A protein surface made mostly of loops poses a mixed chemical problem. Backbone amides and carbonyls lie among oily, aromatic and charged side chains, and a binder must cover the nonpolar parts while replacing the hydrogen bonds that polar groups lose with water. Here that surface belongs to the acetate operon repressor of Caenimonas soli, possibly a single domain of it. All structures and mutational effects below are inferred from computation rather than measured.

Target sequence: MRGLRHAVLTELVARVGETCNFTTLDGVDVLYLDRVEAPWPWRLQLDVGVHVPLHCTASGKLFLALMTHERRARVLGQLALARLTPNTLTTAAALREDCERTAANGYAVDREEFIAGLIAVAVPVRDAAGEVRAAMAVHGPIARLSLEQMLGHLPALNEAAARMSLLL

Starting binder, a 73-residue minibinder: SLSKWTIKEQKEYHRKKFDELMEIRKNSSHPSVLQKFEKKFEKLISLPDEDFNFDSLFNLFEEMDQFFLKNPQ

In silico complex, binder last:
């Protein structure tokens, strides 16, 4: 399964030309399960096994948005909501508003909230019961990529997520 | 393609973002690390246009982020 999941991610990167990752919720953090780099000179140092914040990453905000109302309230009560950039959402109210947009859209967006200069989009990977088990995301520098270009990758992301759902 | 911006625009963007990141951390308990980041930034932003690469500045911003994620004070 691991080799098959890696192949889905590799094929996605070949289609979109940007680095992609595969992540899951681990407690109140995002856990990197796999990533494939596009061949740009830019290198993000988020290796397999790294935890990243829930409140300011595309995958993290996706998981927050798709939780039950009760779980999201409990998790938000546990988070420090640390400010990493001027764009980081640092209040529960701002995060709830973002979660409503994310749930309505079916994807999450990180616009320089985690790392200045980073833009990312994430989509859910669901099991056969419809439960969110993971996320797939594309990310890269805003100096190269507009939000519009990133949203243009949604069909490829959703196709990869559907393939990944068969490999959970 | 490398960037949607001119070199001048890339430098202006990164200068503004770096200044904002430094402001967030102005009361940090890690002033020597902040000085190290500032030296790296000034070296990169000062490169002639033909040698300038925004990817290097993006990598610096990630390094700063990862440091303060692990050292939040």
């Amino acid at each position: 399964m691991r080799g098959l999941r890696h192949a889905v991610l590799t094929e996605l990167v070949a289609r979109v030309g940007e680095t992609c990752n595969f992540t899951t919720l681990d407690g109140v953090d995002v856990l990197y399960l796999d990533r494939v780099e596009a061949p740009w000179p830019w290198r993000l140092q988020l290796d397999v096994g790294v935890h990243v914040p829930l409140h300011c990453t595309a995958s993290g905000k996706l998981f927050l948005a798709l939780m039950t109302h009760e779980r999201r309230a409990r998790v938000l009560g546990q988070l420090a909501l640390a400010r990493l950039t001027p764009n980081t959402l640092t209040t529960a109210a701002a995060l709830r508003e973002d979660c409503e947009r994310t749930a309505a859209n079916g994807y999450a967006v990180d616009r320089e909230e985690f790392i200045a200069g980073l833009i990312a989009v994430a989509v859910p990977v669901r099991d056969a019961a419809g439960e969110v088990r993971a996320a797939m995301a594309v990310h890269g520098p805003i100096a190269r990529l507009s939000l519009e270009q990133m949203l243009g990758h949604l069909p490829a992301l959703n196709e990869a997520a559907a393939r990944m759902s068969l490999l959970l | 393609s490398l960037s949607k911006w001119t070199i001048k625009e890339q430098k202006e963007y990164h200068r503004k973002k770096f200044d904002e990141l430094m402001e967030i951390r102005k009361n940090s308990s890690h002033p020597s690390v902040l000085q190290k980041f500032e030296k790296k930034f000034e070296k990169l932003i000062s490169l002639p246009d033909e040698d300038f690469n925004f990817d290097s500045l993006f990598n610096l911003f990630e390094e700063m982020d990862q440091f303060f994620l692990k050292n939040p004070q």

Each candidate is made from, and compared with, the best design so far, called the incumbent.

## Candidate 1: S3I/E62K

Is binding lost with S3I/E62K? Prediction: yes, it declines sharply.

In the incumbent, S3 of the N-terminal loop hydrogen-bonds to the backbone of target A143. E62, on helix 3, lies against target L44, Q45 and I115 and hydrogen-bonds to the Q45 backbone. Isoleucine has no hydroxyl, and lysine reverses the charge. The variant has no reliable modelled placement, and either mutation could be responsible.

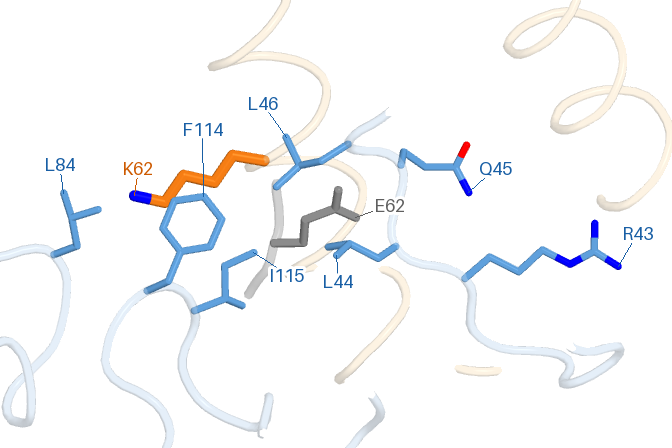
E62K near target L44, Q45 and I115, with the old side chain gray, the new one orange and target residues blue. These views use one predicted model apiece and draw its polar contacts as dashes; the text follows the consensus of the predictions, so the two can differ.

## Candidate 2: N59D

If the N59D variant were made, would it lose grip on the target? Prediction: yes, its grip would loosen greatly.

N59, on helix 3, hydrogen-bonds to the backbone of target R43, whereas aspartate only grazes target W42 and R43. Binder Y13 also loses its bond to the target G117 backbone. Aspartate keeps asparagine's shape but adds a charge and cannot donate a hydrogen bond, which may explain the cost.

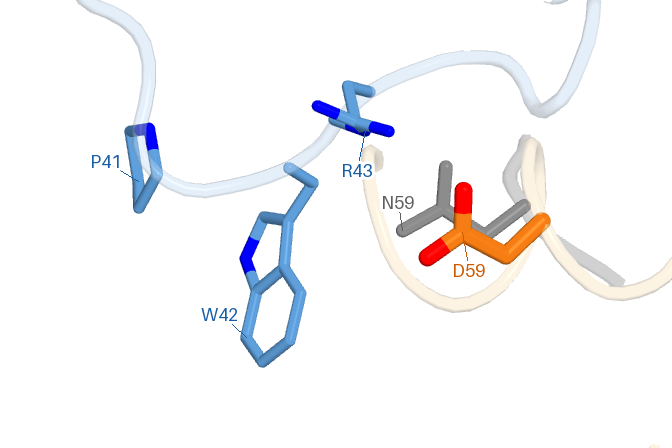
N59D beside target P41, W42 and R43.

## Candidate 3: L21E

Is the L21E variant a weaker or stronger partner for the target? Prediction: much weaker, it appears.

L21, on helix 1, rests against target T85 and A116. With glutamate, no dependable complex emerges. These small, uncharged neighbours probably offer a carboxylate too little in return for shedding its water.

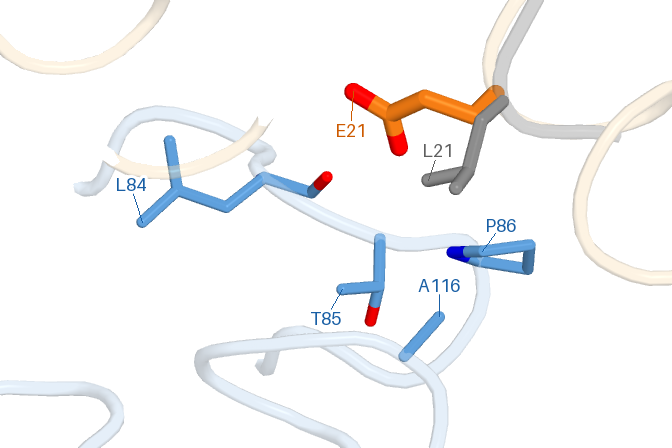
L21E, laid onto the earlier design's pose, near target T85, P86 and A116.

## Candidate 4: S3A/E62A

Does the S3A/E62A variant bind more tightly or more loosely than the incumbent? Prediction: more loosely.

Binder A3 makes no lasting target contact, and A62 keeps only target I115. The backbone bonds made by the old side chains are gone, as is the one from binder K4 to target I142. Binder Q66 takes over bonding to the target Q45 backbone, apparently without making up the loss. The share of each mutation is unclear.

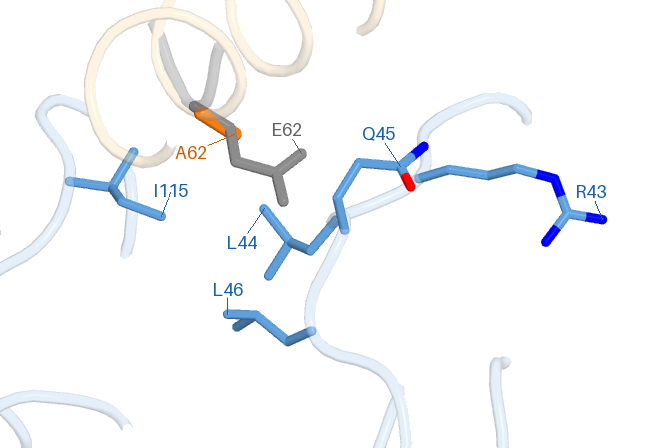
E62A near target L44, Q45 and I115.

## Candidate 5: F58D/D65Y

Does F58D/D65Y compromise binding? Prediction: yes, severely.

Both positions are on helix 3. F58 nestles among target W42, G117, L118 and P141, while D65 lies against target F114 and I115. The variant cannot be positioned with confidence. A charge in the nonpolar hollow or a bulky ring at 65 could each be costly, and this pair does not separate them.

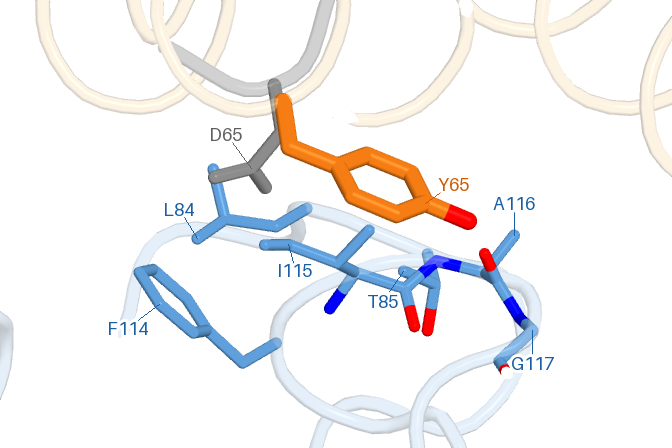
D65Y, laid onto the earlier design's pose, near target F114 and I115.

## Candidate 6: S3M

How does S3M affect the bound state? Prediction: the bound state is destabilised.

Methionine lies against target A143 and R144 but gives up serine's backbone bond. Binder K4 and W5 gain contacts nearby, while binder Y13, L21 and E62 lose theirs with target G117, A116 and I115, respectively. Every replacement so far at position 3 removes the hydroxyl, suggesting that it matters more than extra bulk.

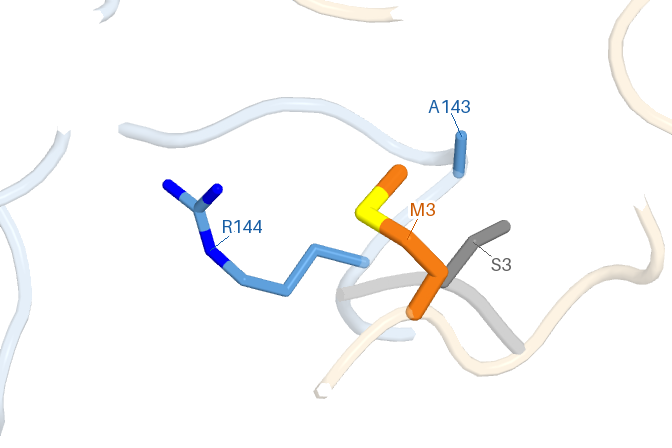
S3M beside target A143 and R144.

## Candidate 7: K4M/L21V

Is binding lost with K4M/L21V? Prediction: yes, it falls steeply.

K4, in the binder's N-terminal loop, hydrogen-bonds to the backbone of target I142 and pairs main chain to main chain with target A143. Methionine removes its charged amine, while valine at 21 has less reach toward target T85 and A116 and suits a helix less well. No trustworthy arrangement is found, so the cause stays open.

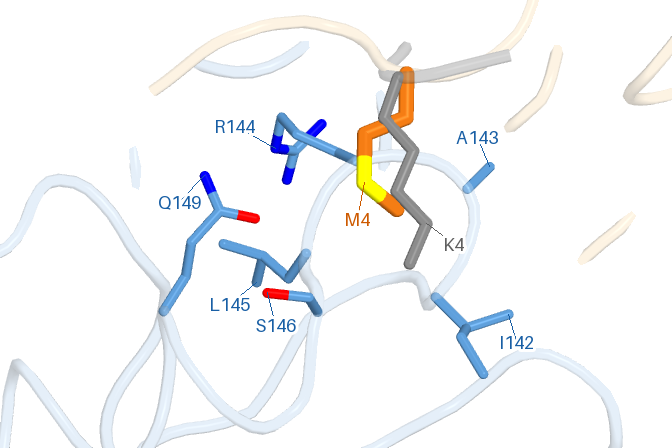
K4M near target I142, A143 and R144.

## Candidate 8: K4V/L21D

Would the K4V/L21D variant lose grip on the target? Prediction: yes, its grip would slacken drastically.

Valine removes the amine that could reach the target I142 backbone, and aspartate brings a charge to target T85 and A116. The modelled placement is again uncertain. The result fits a preference for leucine at 21, although the change at 4 could also account for it.

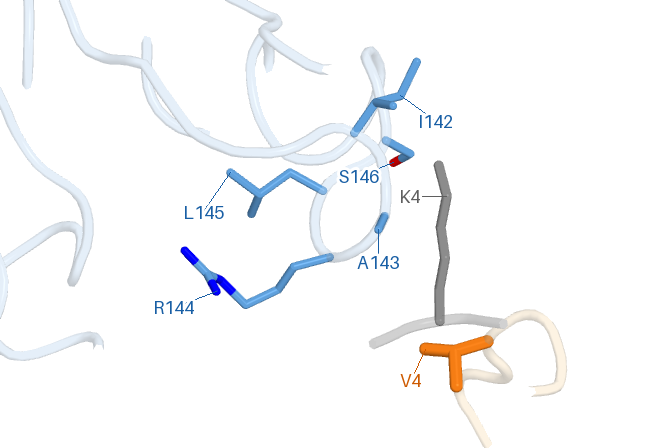
K4V, laid onto the earlier design's pose, near target I142 and A143.

## Candidate 9: K17E

Is the K17E variant a weaker or stronger partner? Prediction: far weaker, it seems.

K17, on helix 1, only brushes target N87, E112 and A116, yet the glutamate variant has no convincing bound arrangement. Charge acts beyond direct contact, so repulsion from target E112 is a plausible cause.

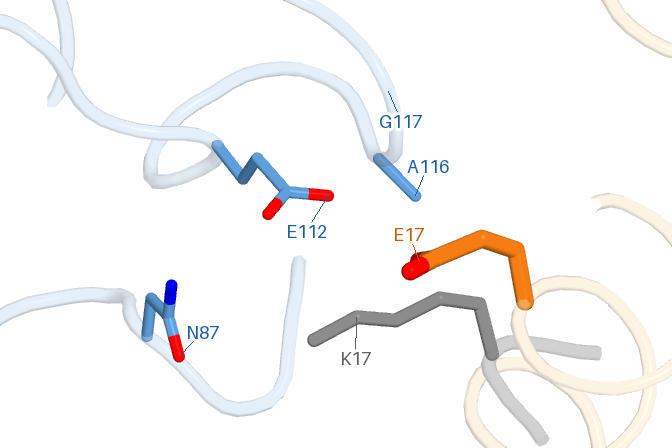
K17E near target N87, E112 and A116.

## Candidate 10: D55Y

Does the D55Y variant bind more tightly or more loosely than the incumbent? Prediction: more tightly.

D55, on helix 3, touches target P41 and W42 and forms a salt bridge with target R144. Tyrosine keeps those neighbours, adds target W40 and meets R144 through a hydrogen bond. Its ring probably suits this tryptophan and proline surface, while it remains polar enough to partner the arginine. D55Y is carried forward in the new incumbent.

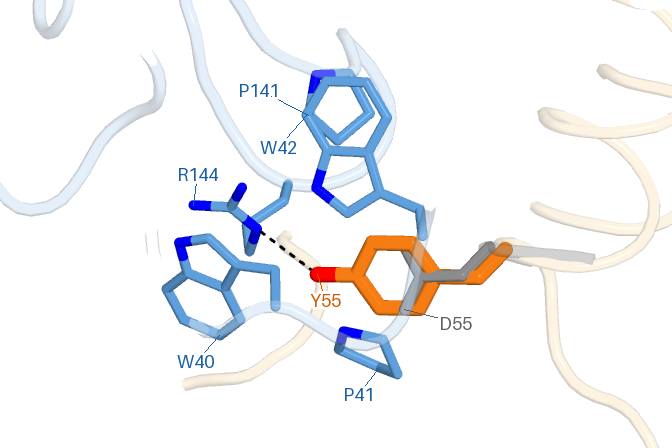
D55Y among target W40, P41, W42 and R144.

## Candidate 11: E62A

Does E62A compromise binding? Prediction: yes, badly.

Now tested alone, on the Y55 background, alanine keeps target I115 but loses L44 and Q45, including the backbone bond. Binder K4 also lets go of the target I142 and A143 backbone. New contacts from binder N59 and Q66 do not appear to compensate. Glutamate's reach and its hydrogen-bond-accepting tip probably help hold the whole binder in register.

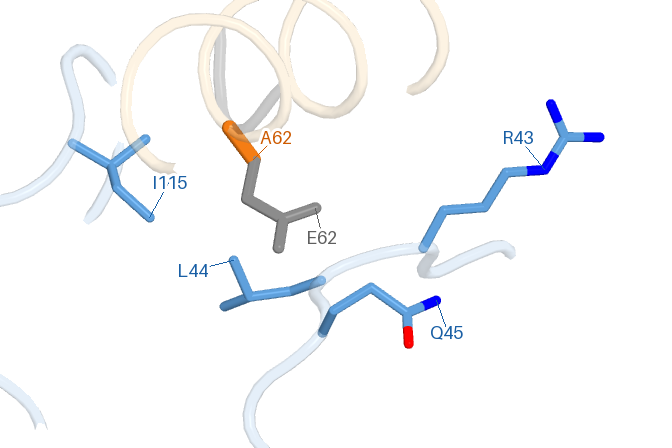
E62A beside target R43, L44, Q45 and I115.

## Candidate 12: Q66F

What does Q66F do to the bound state? Prediction: its stability is essentially unaltered.

Q66, on helix 3, scarcely reaches target L46 and F114. Phenylalanine settles against both and against target V50 and V52, while binder R25 shifts its backbone bond from target R83 to L84. The contacts do not explain why this added nonpolar packing brings no gain. The incumbent keeps Q66.

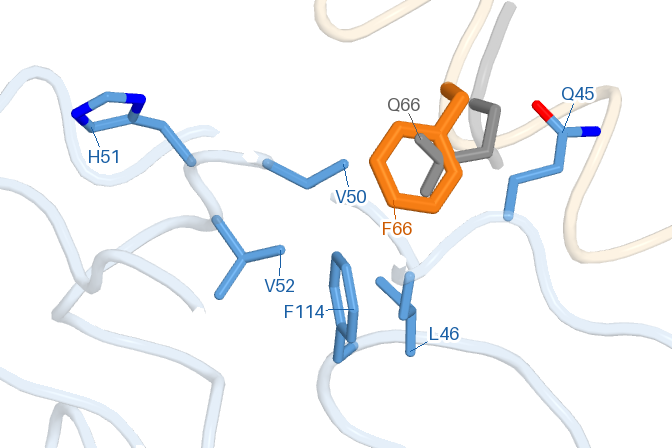
Q66F among target L46, V50, V52 and F114.

## Candidate 13: K4I/R25E

Is binding lost with K4I/R25E? Prediction: yes, it drops heavily.

R25, on helix 1, hydrogen-bonds to the backbone of target R83, and glutamate cannot stand in as a donor. Isoleucine removes the amine at 4, beside target I142. No credible complex results. K4 has only been changed alongside another residue, so its own importance remains uncertain.

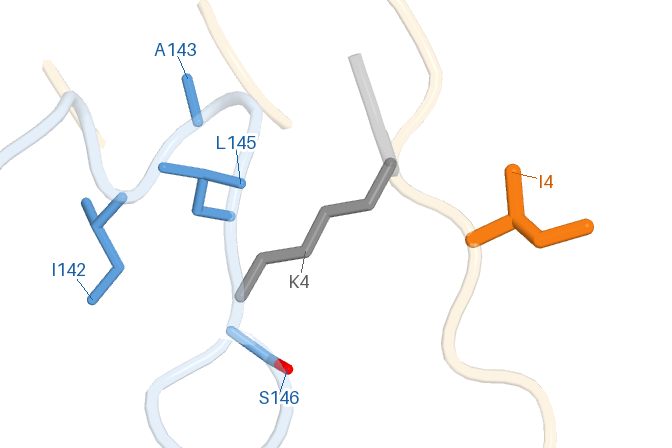
K4I, laid onto the earlier design's pose, near target I142 and A143.

## Candidate 14: H14F

If the H14F variant were made, would it lose grip? Prediction: yes, its grip would loosen considerably.

H14, on helix 1, just skims target A143, and phenylalanine does little more with target A116 and A143. Elsewhere, binder W5 and D65 gain contacts, but binder K4, Y13 and L21 lose theirs with target I142, G117 and A116, respectively. The larger ring may disturb the seating of helix 1, though its own contacts hardly explain the loss.

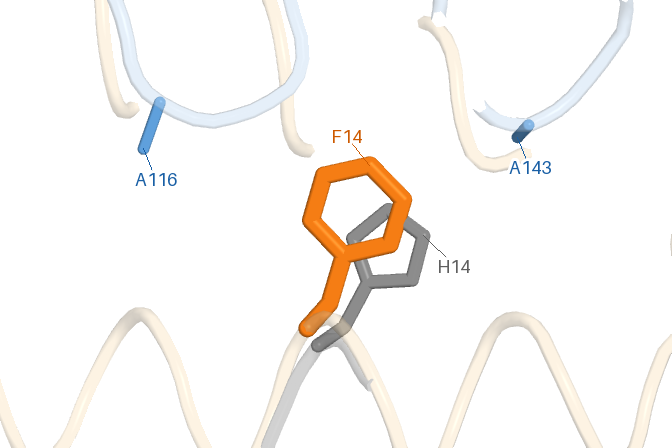
H14F near target A116 and A143.

## Candidate 15: F58V/D65S

Is the F58V/D65S variant a weaker or stronger partner for the target? Prediction: stronger, it appears.

Valine keeps only target W42 from phenylalanine's hollow. Serine trades aspartate's packing against target F114 and I115 for a hydrogen bond to the F114 backbone. Binder Y55 now reaches target P141 and binder F68 meets target L84, although binder Y13 loses its bond to target G117. Smaller, uncharged side chains may let helix 3 sit more snugly, but neither mutation can be credited alone. Both are carried forward.

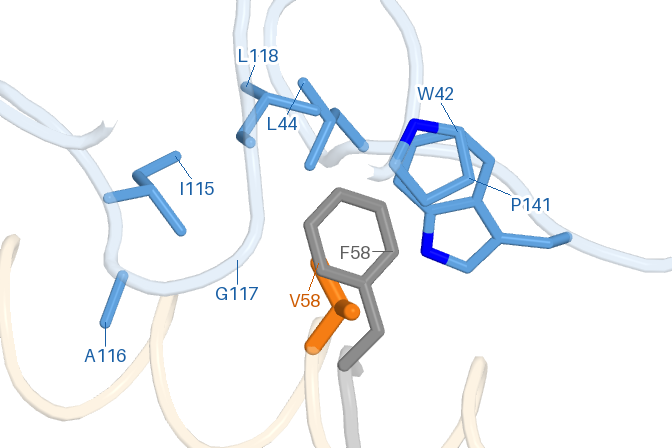
F58V near target W42, G117, L118 and P141.

## What the predictions favor

The best design overall is D55Y/F58V/D65S, with a confidently modelled interface and predicted binding far better than the start's.

Final binder: SLSKWTIKEQKEYHRKKFDELMEIRKNSSHPSVLQKFEKKFEKLISLPDEDFNFYSLVNLFEEMSQFFLKNPQ

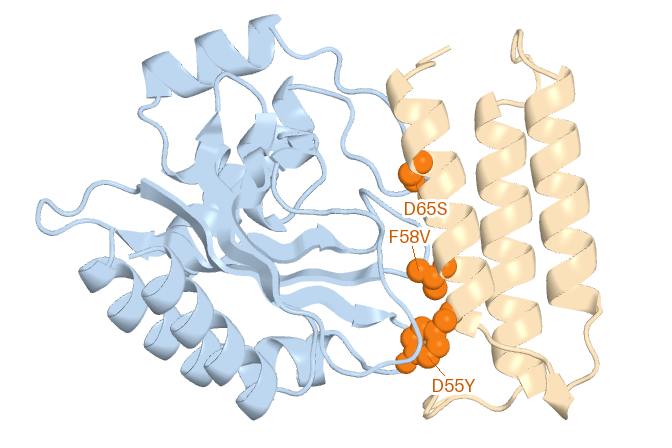
The final complex, with the target pale blue, the binder pale orange and side chains that differ from the start as orange spheres.

On the binder's helix 3, the predictions favor tyrosine at 55, covering target W40, P41 and W42 while bonding to R144. They also favor the combination of a compact nonpolar residue at 58 and a small hydroxyl at 65. Extra aromatic bulk at 66 is merely tolerated.

Binder side chains that hydrogen-bond to the target's loops look worth keeping: S3 at A143, E62 at Q45, and N59, which ends up bonded to W42. K4 and R25 also bond to target backbone, but were tested only in double mutants. On helix 1, the predictions favor leucine at 21 against target T85 and A116, and a positive charge at 17, which forms a salt bridge with target E112 in the final model.

They argue against acidic residues at binder positions 17, 21 and 59, alanine at 62, methionine at 3 and phenylalanine at 14. Throughout, suitable chemistry in the right place appears to matter more than added contact.